Substitutions in a minibinder against a Listeria DUF3958 family protein

The starting design was a 69-residue minibinder with two helices lying against a DUF3958 family protein from Listeria, possibly a single domain of it. All structures were modeled, and every binding effect is a prediction rather than a measurement.

Target: MNEWEKLNTQERVLLEQEDHIRQEIKQLSYIKAQYDSNLREGRNFIHECEQLFHKSDKPYFYQQAMDEFSYESRQAITYLEETEETTYREKKKMEQELNDVMHHKRKLALAAKESNL

Starting binder: MRKKIKKIDPFHQRKILKIFDKLVEDALDEADDSGDGDDDGDDLYKAASKAYDLIQEFRPIEAKLLRRR

The predicted pose of the binder on its target:
């Protein structure tokens, strides 16, 4: 495979990978929004339990459930945010690699043109 | 159309589901113990029914990490 064909293959692969990462970013945004909505509903449920049972012998139990839910909810959202950040970094890295390939293709084309003059 | 959710941390998801499982169990026990003829039993049943519905919503969210290709 000559150098020009090697660069074309690299460019095609990088374009496909960039498209995949772009779709992953959209999917992560959708998942995060759905999960955040579900976590909000879960918090509302625990709050309703506190209202229903505040006169029982168990007010400590429902308050502790709210605290644990809040902690685990924050950890789950933080995981999604870290995954988003990692995915954005990978996208930027692929954009840089694509720019490098396109730059090398341009240099080869210019060198070939100057040799023929 | 059913959507499959990926990239949810299964460790914290399972702990969240465990909290709801315990709350549903407790709400059902409270409803059984209430015993009087008033609407208090209906309120406890509603709470348990809501918890069950939320648990079902979270279970489809339990998913694998987003694939990279």
């Amino acid at each position: 495979m000559n150098e020009w064909e090697k660069l074309n293959t690299q460019e095609r692969v990088l374009l496909e990978q960039e498209d995949h990462i772009r779709q992953e970013i959209k999917q992560l945004s959708y998942i995060k929004a759905q999960y955040d909505s579900n976590l909000r509903e879960g918090r509302n449920f625990i709050h309703e339990c506190e209202q229903l049972f505040h006169k029982s012998d168990k007010p400590y139990f429902y308050q502790q459930a709210m605290d644990e839910f809040s902690y685990e909810s924050r950890q789950a959202i933080t995981y999604l945010e870290e995954t988003e950040e990692t995915t954005y970094r990978e996208k930027k890295k692929m954009e840089q690699e694509l720019n490098d390939v396109m730059h090398h293709k341009r240099k080869l084309a210019l060198a070939a043109k100057e040799s023929n003059l | 159309m059913r959507k499959k959710i990926k990239k949810i941390d299964p460790f914290h998801q399972r702990k969240i589901l465990k909290i709801f499982d315990k709350l549903v169990e407790d709400a059902l026990d409270e409803a059984d113990d209430s015993g009087d003829g008033d609407d208090d039993g209906d309120d406890l049943y509603k709470a348990a029914s809501k918890a069950y519905d939320l648990i079902q919503e979270f279970r489809p969210i339990e998913a694998k990490l987003l694939r990279r290709r």

The binder's first helix laid Ile16, Ile19, Phe20 and Leu23 along a largely hydrophobic target surface including Phe45, Ile46 and Phe69. From the second helix, Leu54 met target Phe45 and Phe58 met target Tyr35. Below, target residues are labeled as such; all others are the binder's.

Glutamate 57 to leucine with arginine 68 to lysine left predicted affinity flat. Leu57 hydrogen-bonded to target Asn38 through a backbone atom, while neither basic residue at 68 held a contact. The starting design remained the current lead.

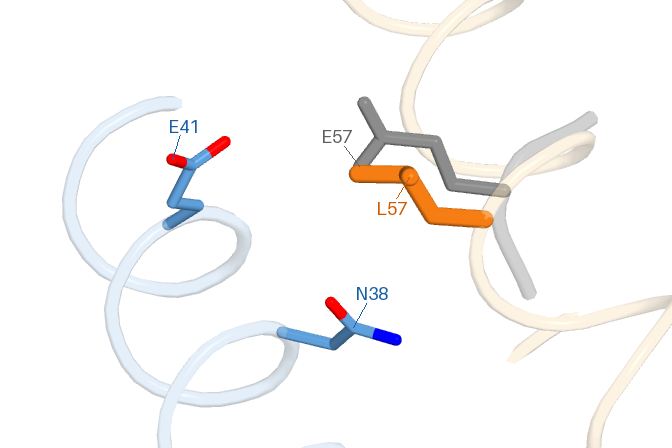
Glutamate 57 to leucine near target Asn38 and Glu41, with the old side chain gray, the new orange and target residues blue. Only one of the repeated predictions is pictured each time, with dashes for its possible hydrogen bonds; the discussion ignores those that don't recur across predictions.

Isoleucine 19 to phenylalanine with leucine 54 to methionine weakened the predicted association. Ile19 had rested on target Glu68 and Phe69, and Leu54 on target Glu41 and Phe45. The variant could not be placed reliably, leaving the cause unclear.

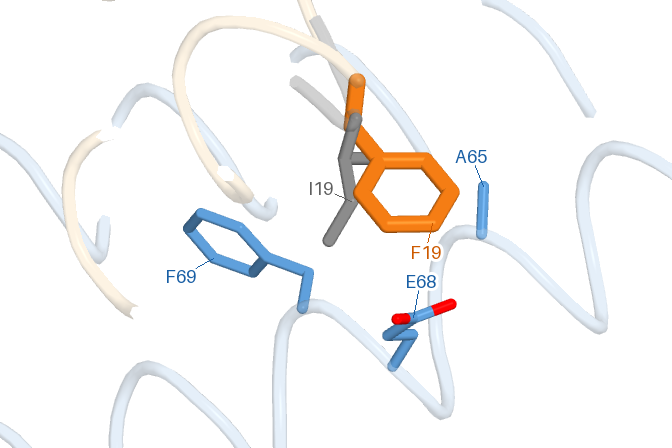
Isoleucine 19 to phenylalanine near target Ala65, Glu68 and Phe69.

The variant combining isoleucine 8 to glutamate, leucine 23 to isoleucine and lysine 64 to leucine was predicted to bind far more tightly. Ile23 traded target Phe45 and Phe61 for Cys49 and Ala65, perhaps suiting its branched shape. Position 8 released target Ile31 and Tyr35, Leu64 grazed target Leu28 and Ile31, and the binder shifted, bringing Phe11 onto target Tyr35. No substitution could be credited alone, and all entered the current lead.

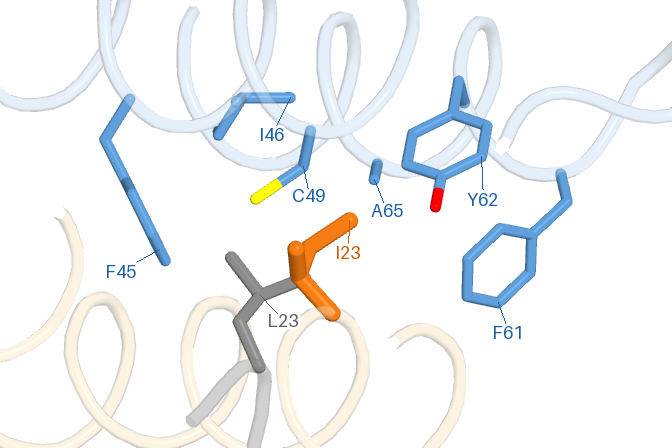
Leucine 23 to isoleucine among target Phe45, Ile46, Cys49, Phe61, Tyr62 and Ala65.

With phenylalanine 11 to tyrosine, leucine 44 to methionine and leucine 64 to alanine, predicted binding deteriorated. Phe11 had nestled against target Tyr35, Tyr79 and Leu80; in the shifted pose, the more polar Tyr11 held nothing. Met44 lost target Phe45, although Ala64 still reached target Ile31.

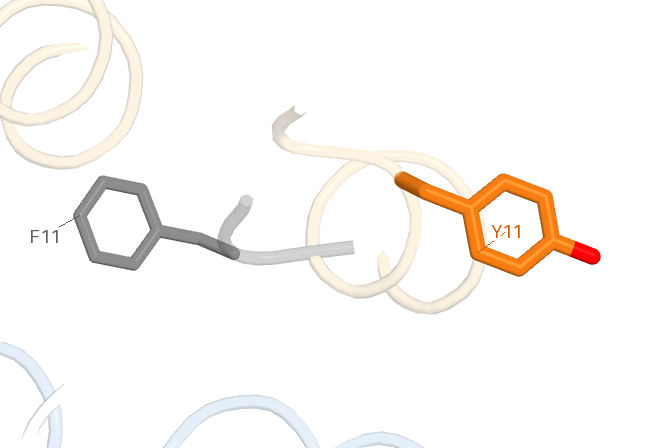
Phenylalanine 11 to tyrosine, with the old binder overlaid on the new pose and no target residue close enough to draw.

Phenylalanine 20 to leucine with glutamate 62 to asparagine sent predicted affinity sharply down. Leu20 kept target Phe45, Ile46 and Phe69 but lost Gly42, suggesting that the larger ring better filled the space beside glycine. Position 62 made no steady contact either way.

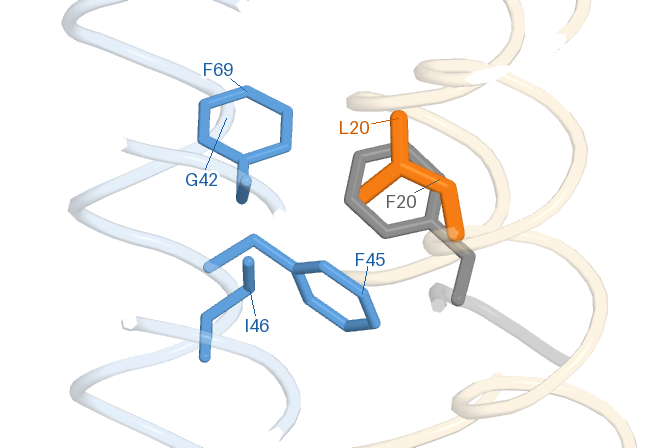
Phenylalanine 20 to leucine among target Gly42, Phe45, Ile46 and Phe69.

Phenylalanine 11 to tyrosine with glutamine 13 to phenylalanine weakened the modeled association. Where Gln13 had only brushed target Tyr35, Phe13 lay against target Tyr35, Ala76 and Leu80. However, the pose moved and Tyr11 again disengaged, possibly outweighing that gain.

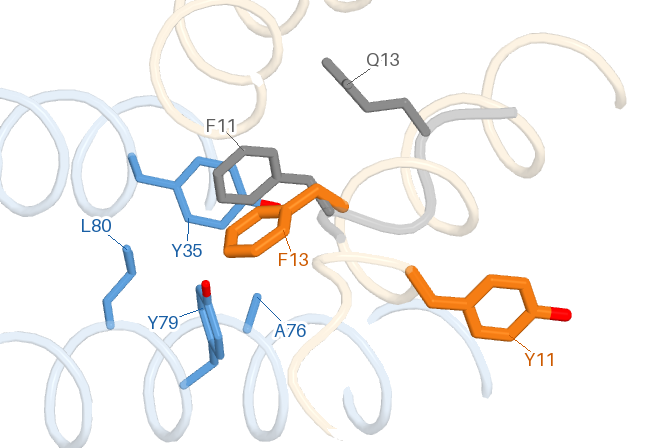
Phenylalanine 11 to tyrosine and glutamine 13 to phenylalanine near target Tyr35, Ala76, Tyr79 and Leu80, with the old binder overlaid.

The variant with isoleucine 16 to valine, leucine 44 to methionine and alanine 48 to glycine was predicted to bind far less tightly. Val16 retained target Phe69 and Glu72, but Met44 and Gly48 both lost target Phe45 as the binder shifted. Glycine may also have destabilized the second helix.

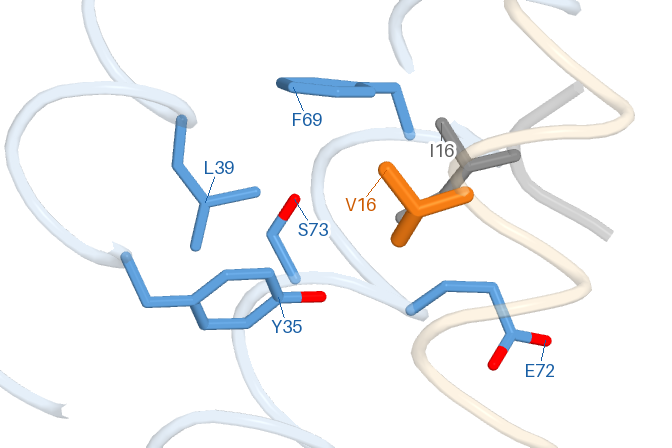
Isoleucine 16 to valine near target Tyr35, Leu39, Phe69, Glu72 and Ser73.

With arginine 2 to lysine and aspartate 9 to threonine, predicted binding improved. Neither old residue had held a contact. Lys2 formed a salt bridge with target Glu90, while Thr9 touched target Tyr35 and Ala76 and hydrogen-bonded to the latter's backbone, plausibly using both its methyl and hydroxyl. The pose shifted, seating Ile5 on target Tyr79 and Leu80 as Phe11 left target Tyr35. This became the current lead.

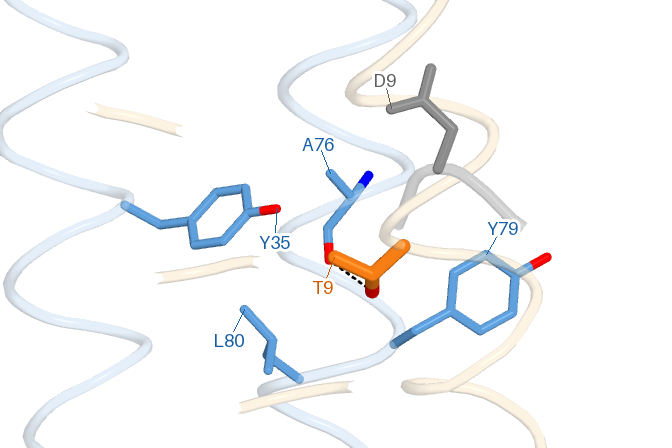
Aspartate 9 to threonine near target Tyr35, Ala76, Tyr79 and Leu80, with the old binder overlaid.

Alanine 27 to leucine with isoleucine 61 to threonine brought predicted affinity down. Leu27 simply kept alanine's partner, target Phe53. Thr61 gained a hydrogen bond to target Asn38 but gave up packing against target Gln34, possibly a poor exchange.

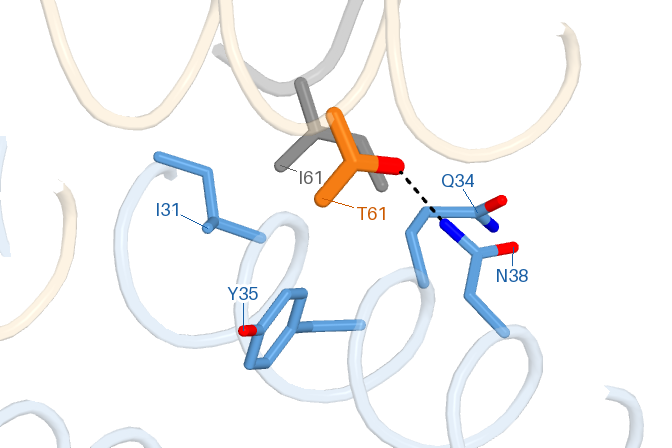
Isoleucine 61 to threonine near target Ile31, Gln34, Tyr35 and Asn38.

Isoleucine 61 to threonine with glutamate 62 to asparagine greatly weakened the predicted association. This time position 61 lost both target Gln34 and Tyr35, consistent with a preference for a nonpolar side chain. Position 62 remained unengaged, so any effect there was probably indirect.

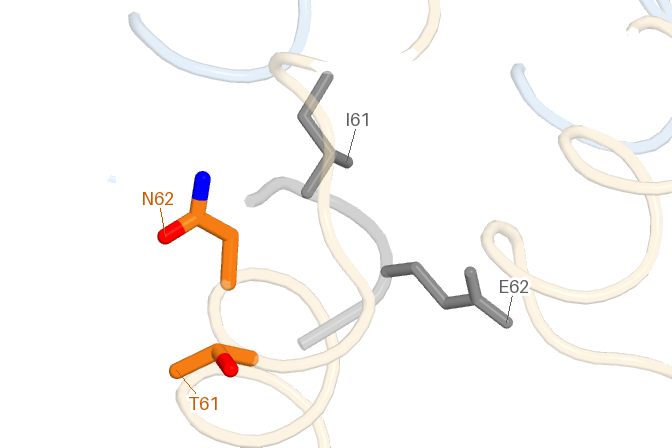
Isoleucine 61 to threonine and glutamate 62 to asparagine, with the old binder overlaid and no target residue within drawing range.

The variant with glutamine 13 to phenylalanine and leucine 54 to isoleucine was expected to bind much less tightly. Phe13 still touched target Tyr35 but could not keep glutamine's hydrogen bond. Ile54 retained target Glu41 while losing Gly42 and Phe45, perhaps because branching nearer the backbone altered its reach.

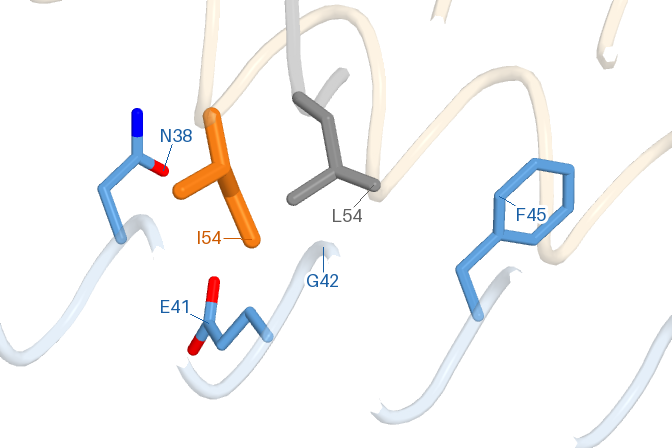
Leucine 54 to isoleucine near target Asn38, Glu41, Gly42 and Phe45.

With alanine 47 to lysine, isoleucine 61 to threonine and glutamate 62 to asparagine, predicted binding deteriorated sharply. Lys47 exchanged packing on target Phe53 for a salt bridge with target Glu48, and the pose shifted. Thr61 and Asn62 again held nothing, and the new charge pair did not rescue them.

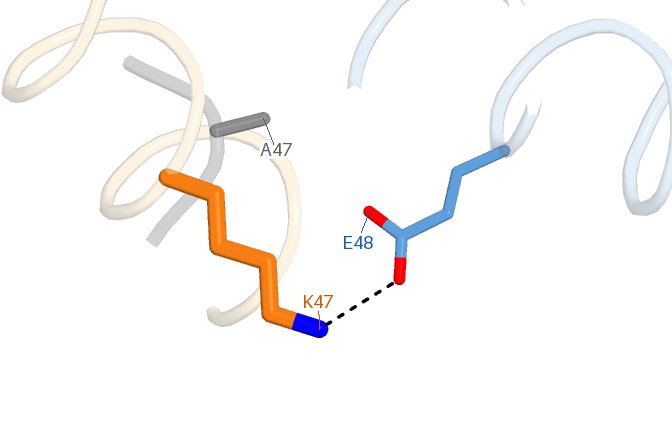
Alanine 47 to lysine near target Glu48, with the old binder overlaid.

Alanine 51 to serine with phenylalanine 58 to isoleucine put predicted affinity far lower. Polar Ser51 only skimmed target Phe45, where alanine had packed. Ile58 kept target Tyr35 but lost Asn38 and Leu39, suggesting that it could not cover the same surface as a ring.

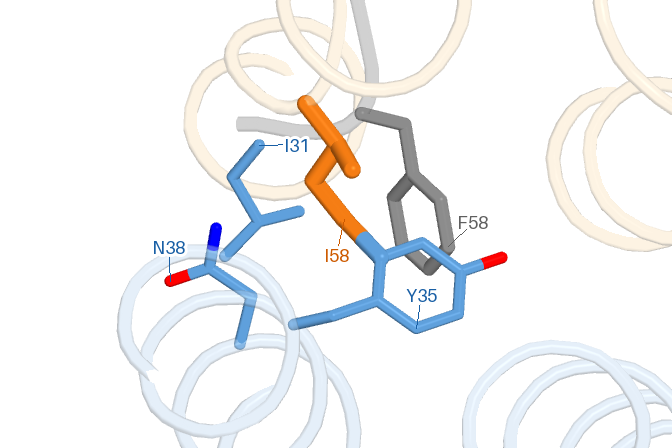
Phenylalanine 58 to isoleucine near target Ile31, Tyr35 and Asn38, with the old binder overlaid.

Phenylalanine 20 to asparagine with leucine 54 to isoleucine severely weakened the modeled association. Small, polar Asn20 merely grazed target Phe45, and Ile54 withdrew from it. Together they probably left the hydrophobic center underfilled.

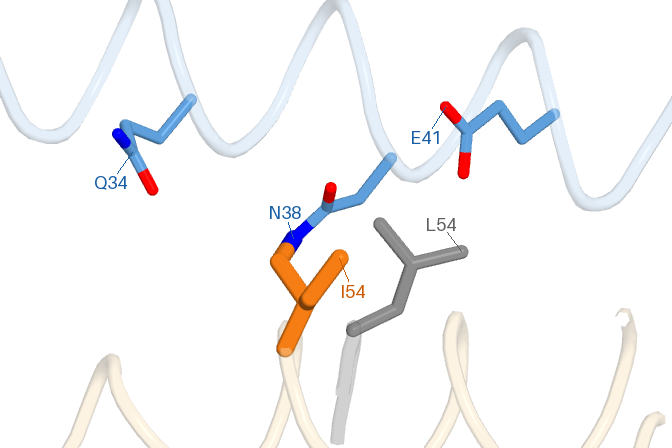
Leucine 54 to isoleucine near target Gln34, Asn38 and Glu41, with the old binder overlaid.

The variant with leucine 54 to histidine and glutamate 57 to glutamine was predicted to bind far less tightly. His54, like isoleucine, lost target Gly42 and Phe45. Gln57 removed a negative charge beside target Glu41, but the backbone hydrogen bond with target Asn38 also disappeared.

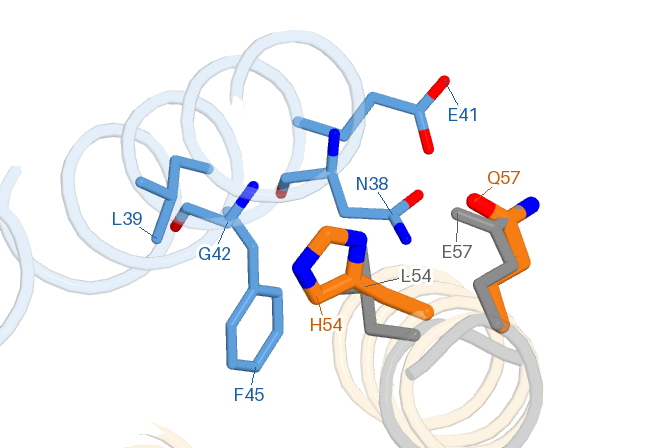
Leucine 54 to histidine and glutamate 57 to glutamine near target Asn38, Leu39, Glu41, Gly42 and Phe45.

With isoleucine 5 to leucine and arginine 68 to leucine, predicted binding improved greatly. Leu5 kept the same target partners, Tyr79, Leu80 and Thr83. In the terminal loop, where arginine had held nothing, Leu68 settled onto target Gln27, Leu28 and Ile31. This added nonpolar contact was the likelier cause, although it was not tested alone. Both substitutions were kept.

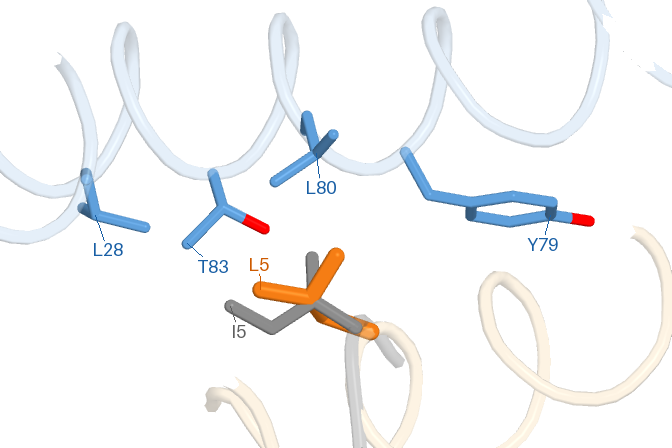
Isoleucine 5 to leucine near target Leu28, Tyr79, Leu80 and Thr83.

That variant was the best overall, with a confidently modeled interface and far stronger predicted binding than the start. It carried Lys2, Leu5, Glu8, Thr9, Ile23, Leu64 and Leu68.

Final binder: MKKKLKKETPFHQRKILKIFDKIVEDALDEADDSGDGDDDGDDLYKAASKAYDLIQEFRPIEALLLRLR

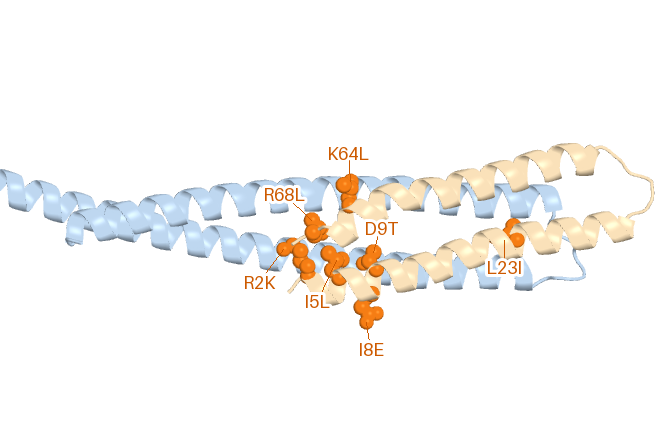
The final complex, with the target pale blue, the binder pale orange and side chains changed from the start as orange spheres.

Although no substitution was tested singly, the predictions favored a well-filled hydrophobic center: Phe20 and Leu54 against target Gly42 and Phe45, with Ile16, Ile19 and Ile23 alongside. Around target Tyr35 they favored aromatic Phe58, nonpolar Ile61 and small, hydrogen-bonding Thr9 and Gln13. They also favored leucines toward the ends, at 5 against target Tyr79 and Leu80, and at 64 and 68 against target Ile31. They disfavored variants with smaller or polar residues at 20, 58 or 61, any tested replacement of Leu54, glycine at 48, serine at 51 or asparagine at 62. New salt bridges or hydrogen bonds that came at the expense of packing were best avoided.